Mutating an antibody Fv against a Bacteroidota nuclease

The target, an SNase domain-containing protein or one domain of it: MNKAYKYFFILLVSVIVAYYNSGKDEAELSGFMPVARIVDGDTFWAEDGSKKGVKIRLIGVDAPETRNGNNKKIGFYGQEAKAYLTDLLANQEVRLEYGVDSLDRYGRVLAYVYLSDGTFVNEELIKNGFARVLSIPPNIKYADDFVSYEREARESNLGLWQRESE

The starting heavy and light variable domains: VH: QVQLVQSGAEVRKPGASVKVSCKASGDTFSSYAYSWVRQAPGQGLEWMGSIAPYNDYKAYAQKFQGRVTITADESTSTAYMELSSLRSEDTAIYYCAREADELYGLESWGKGTLVTVSS VL: DIQMTQSPSTLSASIGDRVTITCRASEGFSYALAWYQQKPGKAPKLLIYKADELESGAPSRFSGSGSGTDFTLTISSLQPDDFATYYCQQDSHSPFTFGGGTKLEIK

The site is mostly loops. Target R105 and Y106 meet heavy CDR-H2 and CDR-H3 and light CDR-L3, near a charged patch of D40, D42, R57 and R108. The antibody also reaches the target stretches from D62 to K72 and from R132 to P137. Numbering is sequential along each chain, and residues not marked heavy or light are the target's. All structures and binding effects come from computer models, not measurements.

1. The first mutant changes heavy A to Y at position 100, where the CDR-H3 alanine only grazes N70. Predicted binding is improved, and this becomes the running best. The tyrosine lies against E65 and R67 and hydrogen bonds to both, probably because its ring and hydroxyl reach a polar surface that a methyl group cannot.

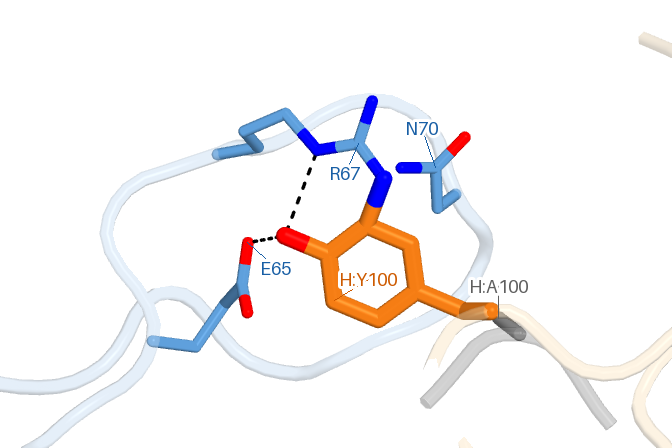
Heavy A to Y at position 100 beside E65, R67 and N70, with the old side chain gray, the new one orange and target residues blue. Here and below, any dashes link polar atoms that lie close in one sampled model; the text goes by what most predictions agree on, which may be fewer bonds.

2. Next is heavy Y to F at position 104, whose ring rests on E65 and K72. Predicted binding is unchanged, so the tyrosine stays. Phenylalanine keeps both contacts, suggesting that the hydroxyl adds little.

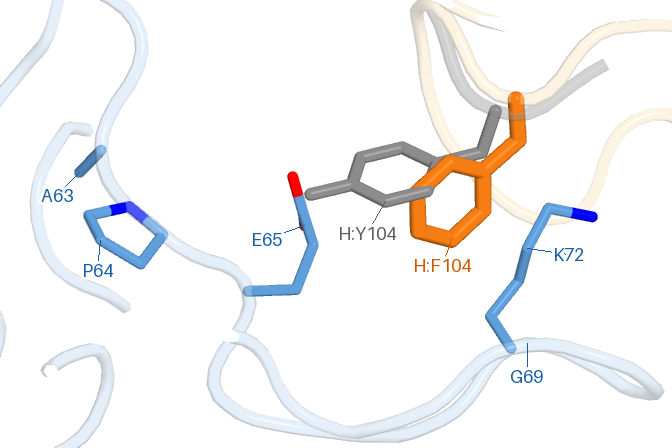
Heavy Y to F at position 104, with target P64, E65 and K72.

3. In CDR-L3, a serine sitting against I136 is replaced: light S to M at position 92. The modelled interface deteriorates sharply. Methionine still touches I136, while heavy N55 shifts its hydrogen bond from the backbone of Y106 to that of G107. The longer side chain may disturb how the antibody sits.

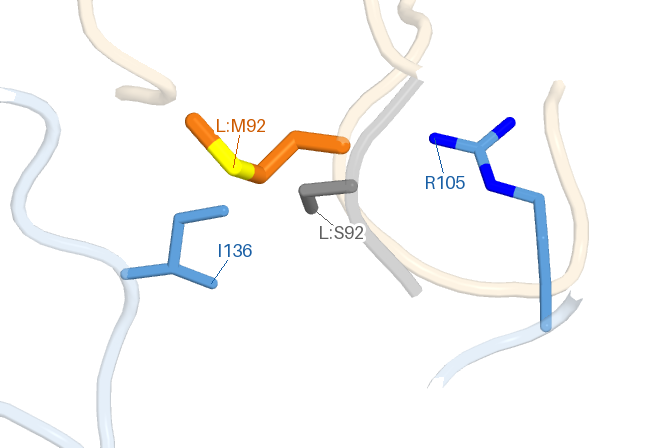
Light S to M at position 92, with target R105 and I136.

4. The same serine beside I136 undergoes another mutation, light S to N at position 92. Predicted binding is much weaker. Asparagine also touches I136, so the contacts offer no clear explanation, but polarity alone evidently does not substitute for serine.

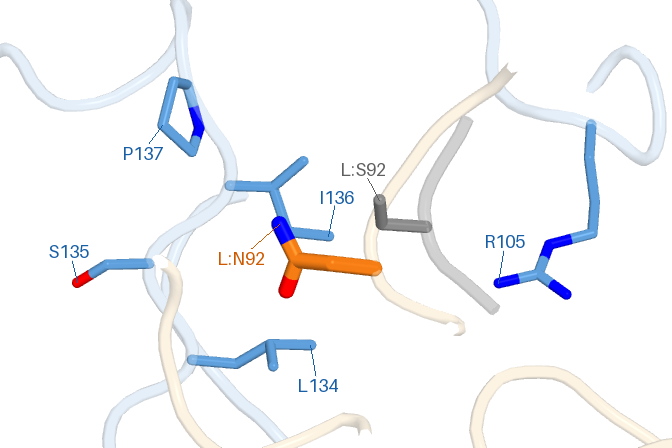
Light S to N at position 92, with target R105 and L134 to P137.

5. Heavy E to R at position 99 replaces a glutamate that contacts and hydrogen bonds to Y106. The predicted effect is strongly negative. Arginine still touches Y106 but loses the hydrogen bond and brings a positive charge close to R105, which likely repels it.

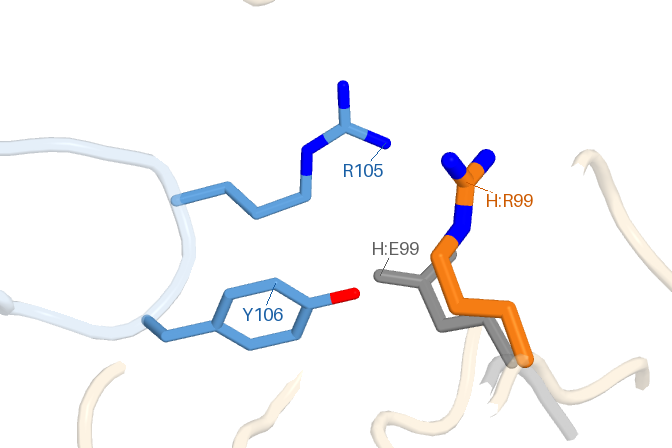
Heavy E to R at position 99, with target R105 and Y106.

6. Heavy Y to L at position 54 alters a CDR-H2 residue that lies on K55 and hydrogen bonds to K52 and the Y106 backbone. Predicted binding stays about level, and the mutation is not kept. Leucine only brushes K52, so the tyrosine's contacts seem to count for little.

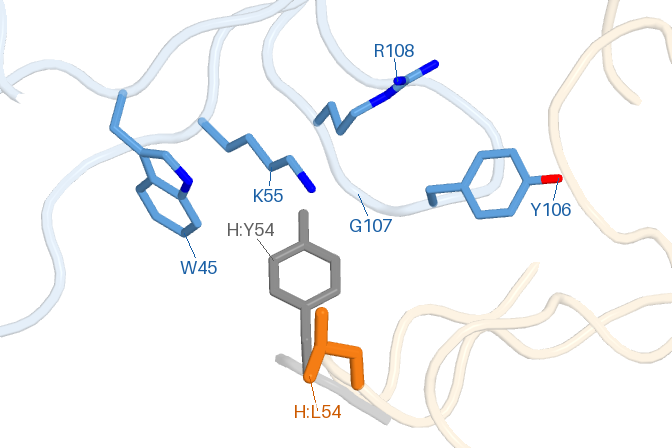
Heavy Y to L at position 54, with target W45, K55 and Y106.

7. Light S to Y at position 92 puts a ring in place of the serine against I136. This is predicted to diminish binding, though less than methionine or asparagine does. Tyrosine touches both I136 and P137. Serine's small size may suit this spot, with the added proline contact partly offsetting the ring's bulk.

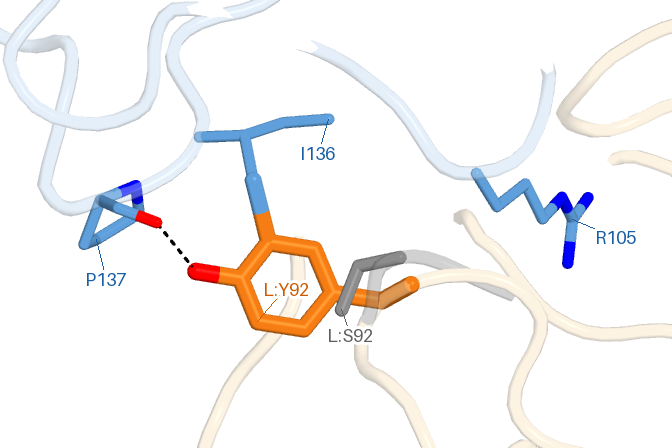
Light S to Y at position 92, with target R105, I136 and P137.

8. Light E to Q at position 55 neutralizes a CDR-L2 glutamate that forms a salt bridge with K72. The predicted effect is neutral, and the running best stands. Glutamine hydrogen bonds to K72 instead, and heavy E107 also loses its salt bridge to that lysine. Charge pairing here appears dispensable.

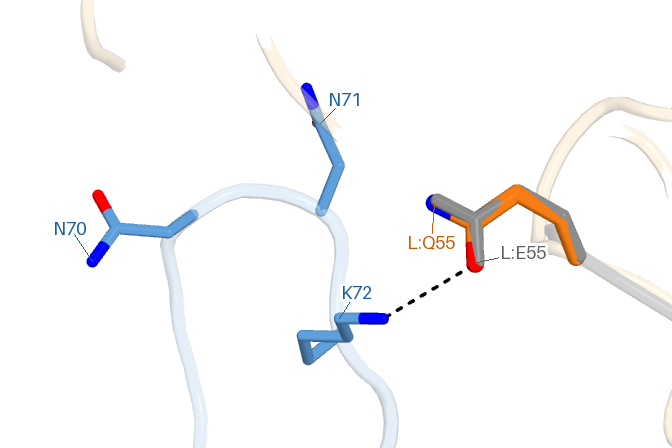
Light E to Q at position 55, with target N70, N71 and K72.

9. The CDR-L1 serine changed by light S to I at position 30 makes only glancing contact with L134, S135 and I136. Predicted binding is greatly reduced. Isoleucine finds no stable partner, the antibody shifts, and light Y31 loses D62 and R132 while heavy L103 leaves L134. The branched side chain probably does not fit the original arrangement.

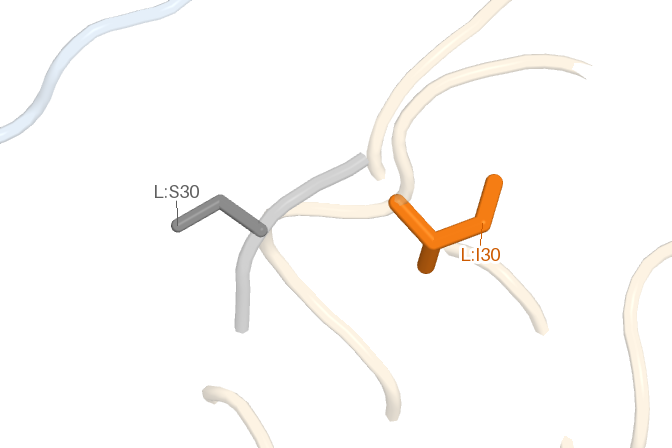
Light S to I at position 30, with the earlier binder overlaid on the mutant's pose and no target residue near enough to draw.

10. Light D to Y at position 91 replaces an aspartate that holds R105 through a salt bridge and a backbone hydrogen bond. Predicted binding is far weaker. The model cannot place this mutant with confidence, so its contacts are unknown. Lost charge pairing and added bulk are both plausible causes.

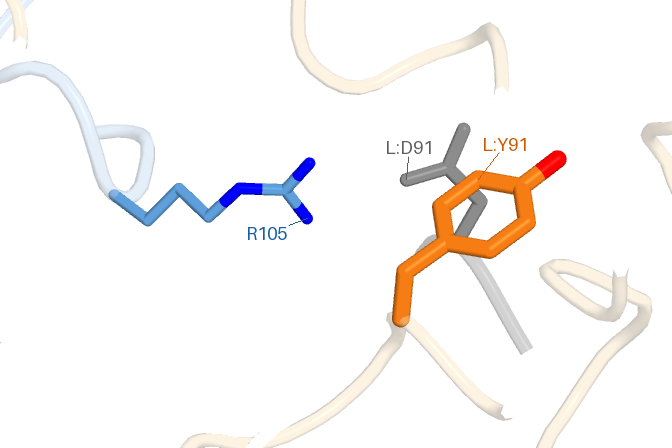
Light D to Y at position 91, with target R105.

11. Heavy A to V at position 52 enlarges a side chain that touches Y106. The modelled interface improves, and valine joins heavy Y100 in the running best. It contacts the same tyrosine, presumably filling the space beside the ring more snugly. Elsewhere, heavy L103 gains contact with D62, and heavy Y100 now bonds to R67 through its backbone.

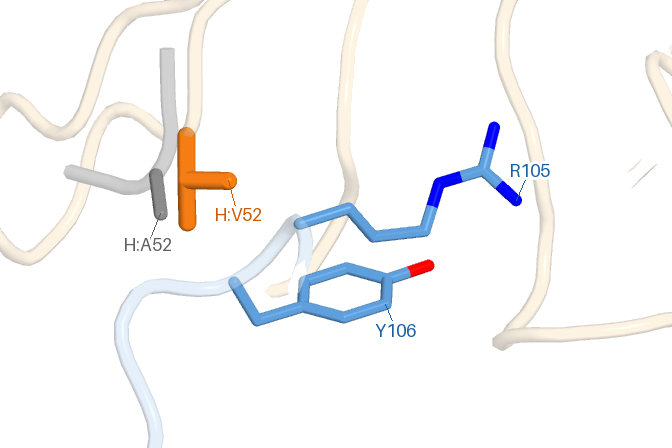
Heavy A to V at position 52, with target R105 and Y106.

12. Light Y to D at position 31 removes a ring that lies on R132 and L134, with hydrogen bonds to D62, R132 and the V133 backbone. Predicted binding is severely reduced. No reliable placement emerges, but aspartate is likely too short to reproduce those contacts and may be repelled by D62.

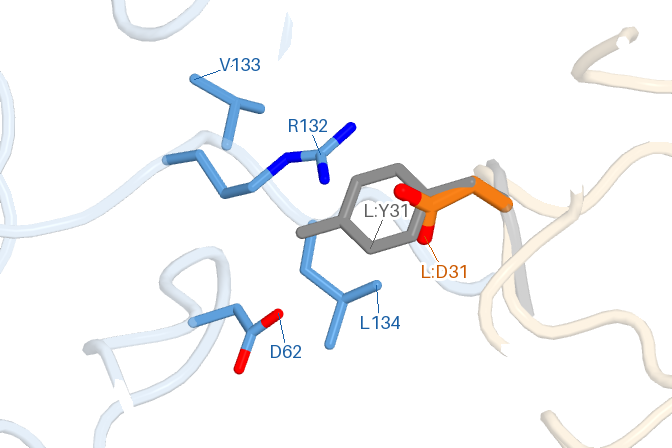
Light Y to D at position 31, overlaid on the earlier design's pose, with target D62, R132, V133 and L134.

13. Light F to L at position 96 changes a CDR-L3 residue resting against R105. The mutation is predicted to boost binding and is carried forward. Leucine keeps that contact and light S94 now touches R105 too, although heavy E102 loses a backbone hydrogen bond to Y106. The smaller side chain may let the arginine settle better against the loop.

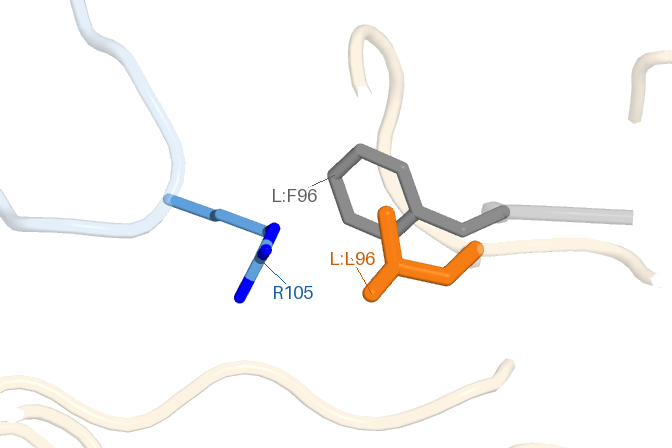
Light F to L at position 96, with target R105.

14. Light E to Q at position 55 returns on the updated running best, where the glutamate touches N71. Again predicted binding is essentially unchanged, and glutamate is retained. Glutamine hydrogen bonds to the N71 backbone, consistent with a position that accepts either an acid or an amide.

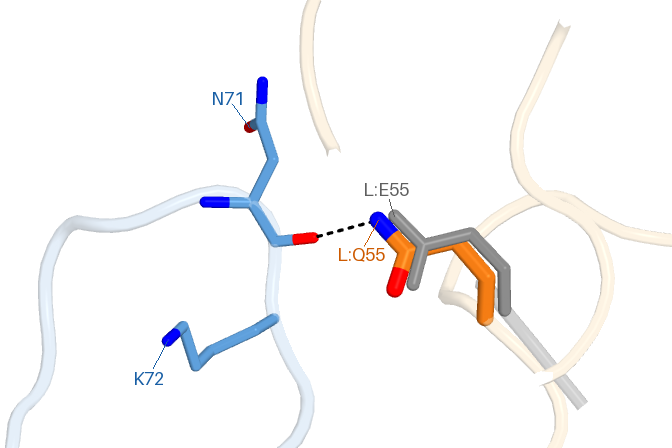
Light E to Q at position 55, with target N71 and K72.

15. Heavy D to V at position 101 replaces an aspartate that forms a salt bridge with R108 but lies near the acidic D40 and E65. The predicted effect is large and negative. Valine touches Y106, but the salt bridge is gone and heavy Y100 loses some contact with E65. Pairing with R108 seems to outweigh any repulsion from the nearby acids.

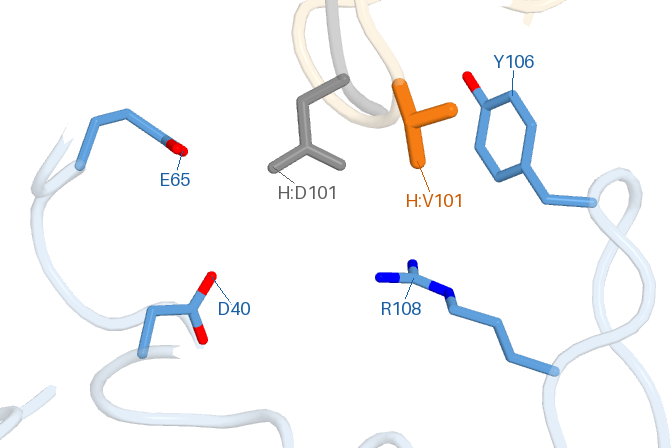
Heavy D to V at position 101, with target D40, E65, Y106 and R108.

16. Heavy R to F at position 98 changes a residue with no consistent target contact in the running best. Predicted binding hardly moves, and arginine stays. Phenylalanine finds no lasting partner either, which probably explains the indifference.

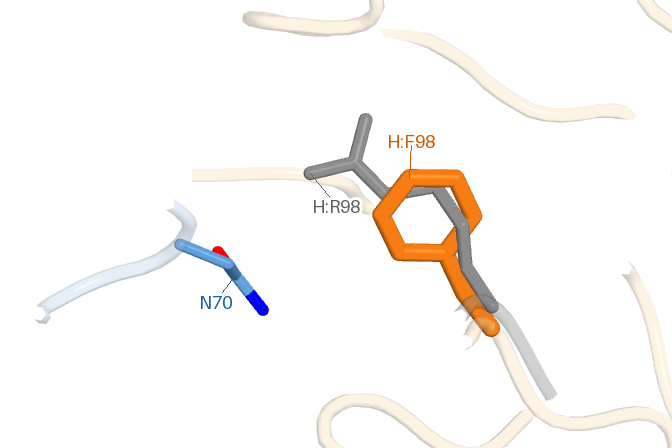
Heavy R to F at position 98, with target N70.

The best design overall is mutant 13, combining heavy Y100, heavy V52 and light L96. Its interface is modelled with confidence, and its predicted binding is much stronger than the starting antibody's.

Its sequences: VH: QVQLVQSGAEVRKPGASVKVSCKASGDTFSSYAYSWVRQAPGQGLEWMGSIVPYNDYKAYAQKFQGRVTITADESTSTAYMELSSLRSEDTAIYYCAREYDELYGLESWGKGTLVTVSS VL: DIQMTQSPSTLSASIGDRVTITCRASEGFSYALAWYQQKPGKAPKLLIYKADELESGAPSRFSGSGSGTDFTLTISSLQPDDFATYYCQQDSHSPLTFGGGTKLEIK

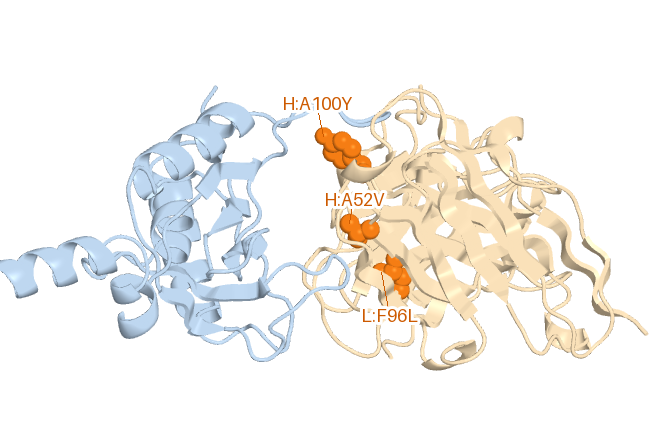
The whole final complex, with the target pale blue, the binder pale orange and side chains that differ from the start as orange spheres.

For this target, the predictions favor acidic partners for its arginines: light D91 and heavy E99 at R105, and heavy D101 at R108. Heavy E102 also pairs with R57 and R108, but is untested. Around that core they favor medium aliphatic side chains, valine at heavy 52 against Y106 and leucine at light 96 against R105. Tyrosines that both pack and hydrogen bond suit the flanks, with heavy 100 on E65 to G69 and light 31 on D62 and R132 to L134.

The models argue against a positive charge facing R105, against trading those acids for hydrophobic residues even near target carboxylates, and against enlarging the serines at light 30 and 92. Heavy 54, 98 and 104 and light 55 tolerate the substitutions tried, without predicted gain.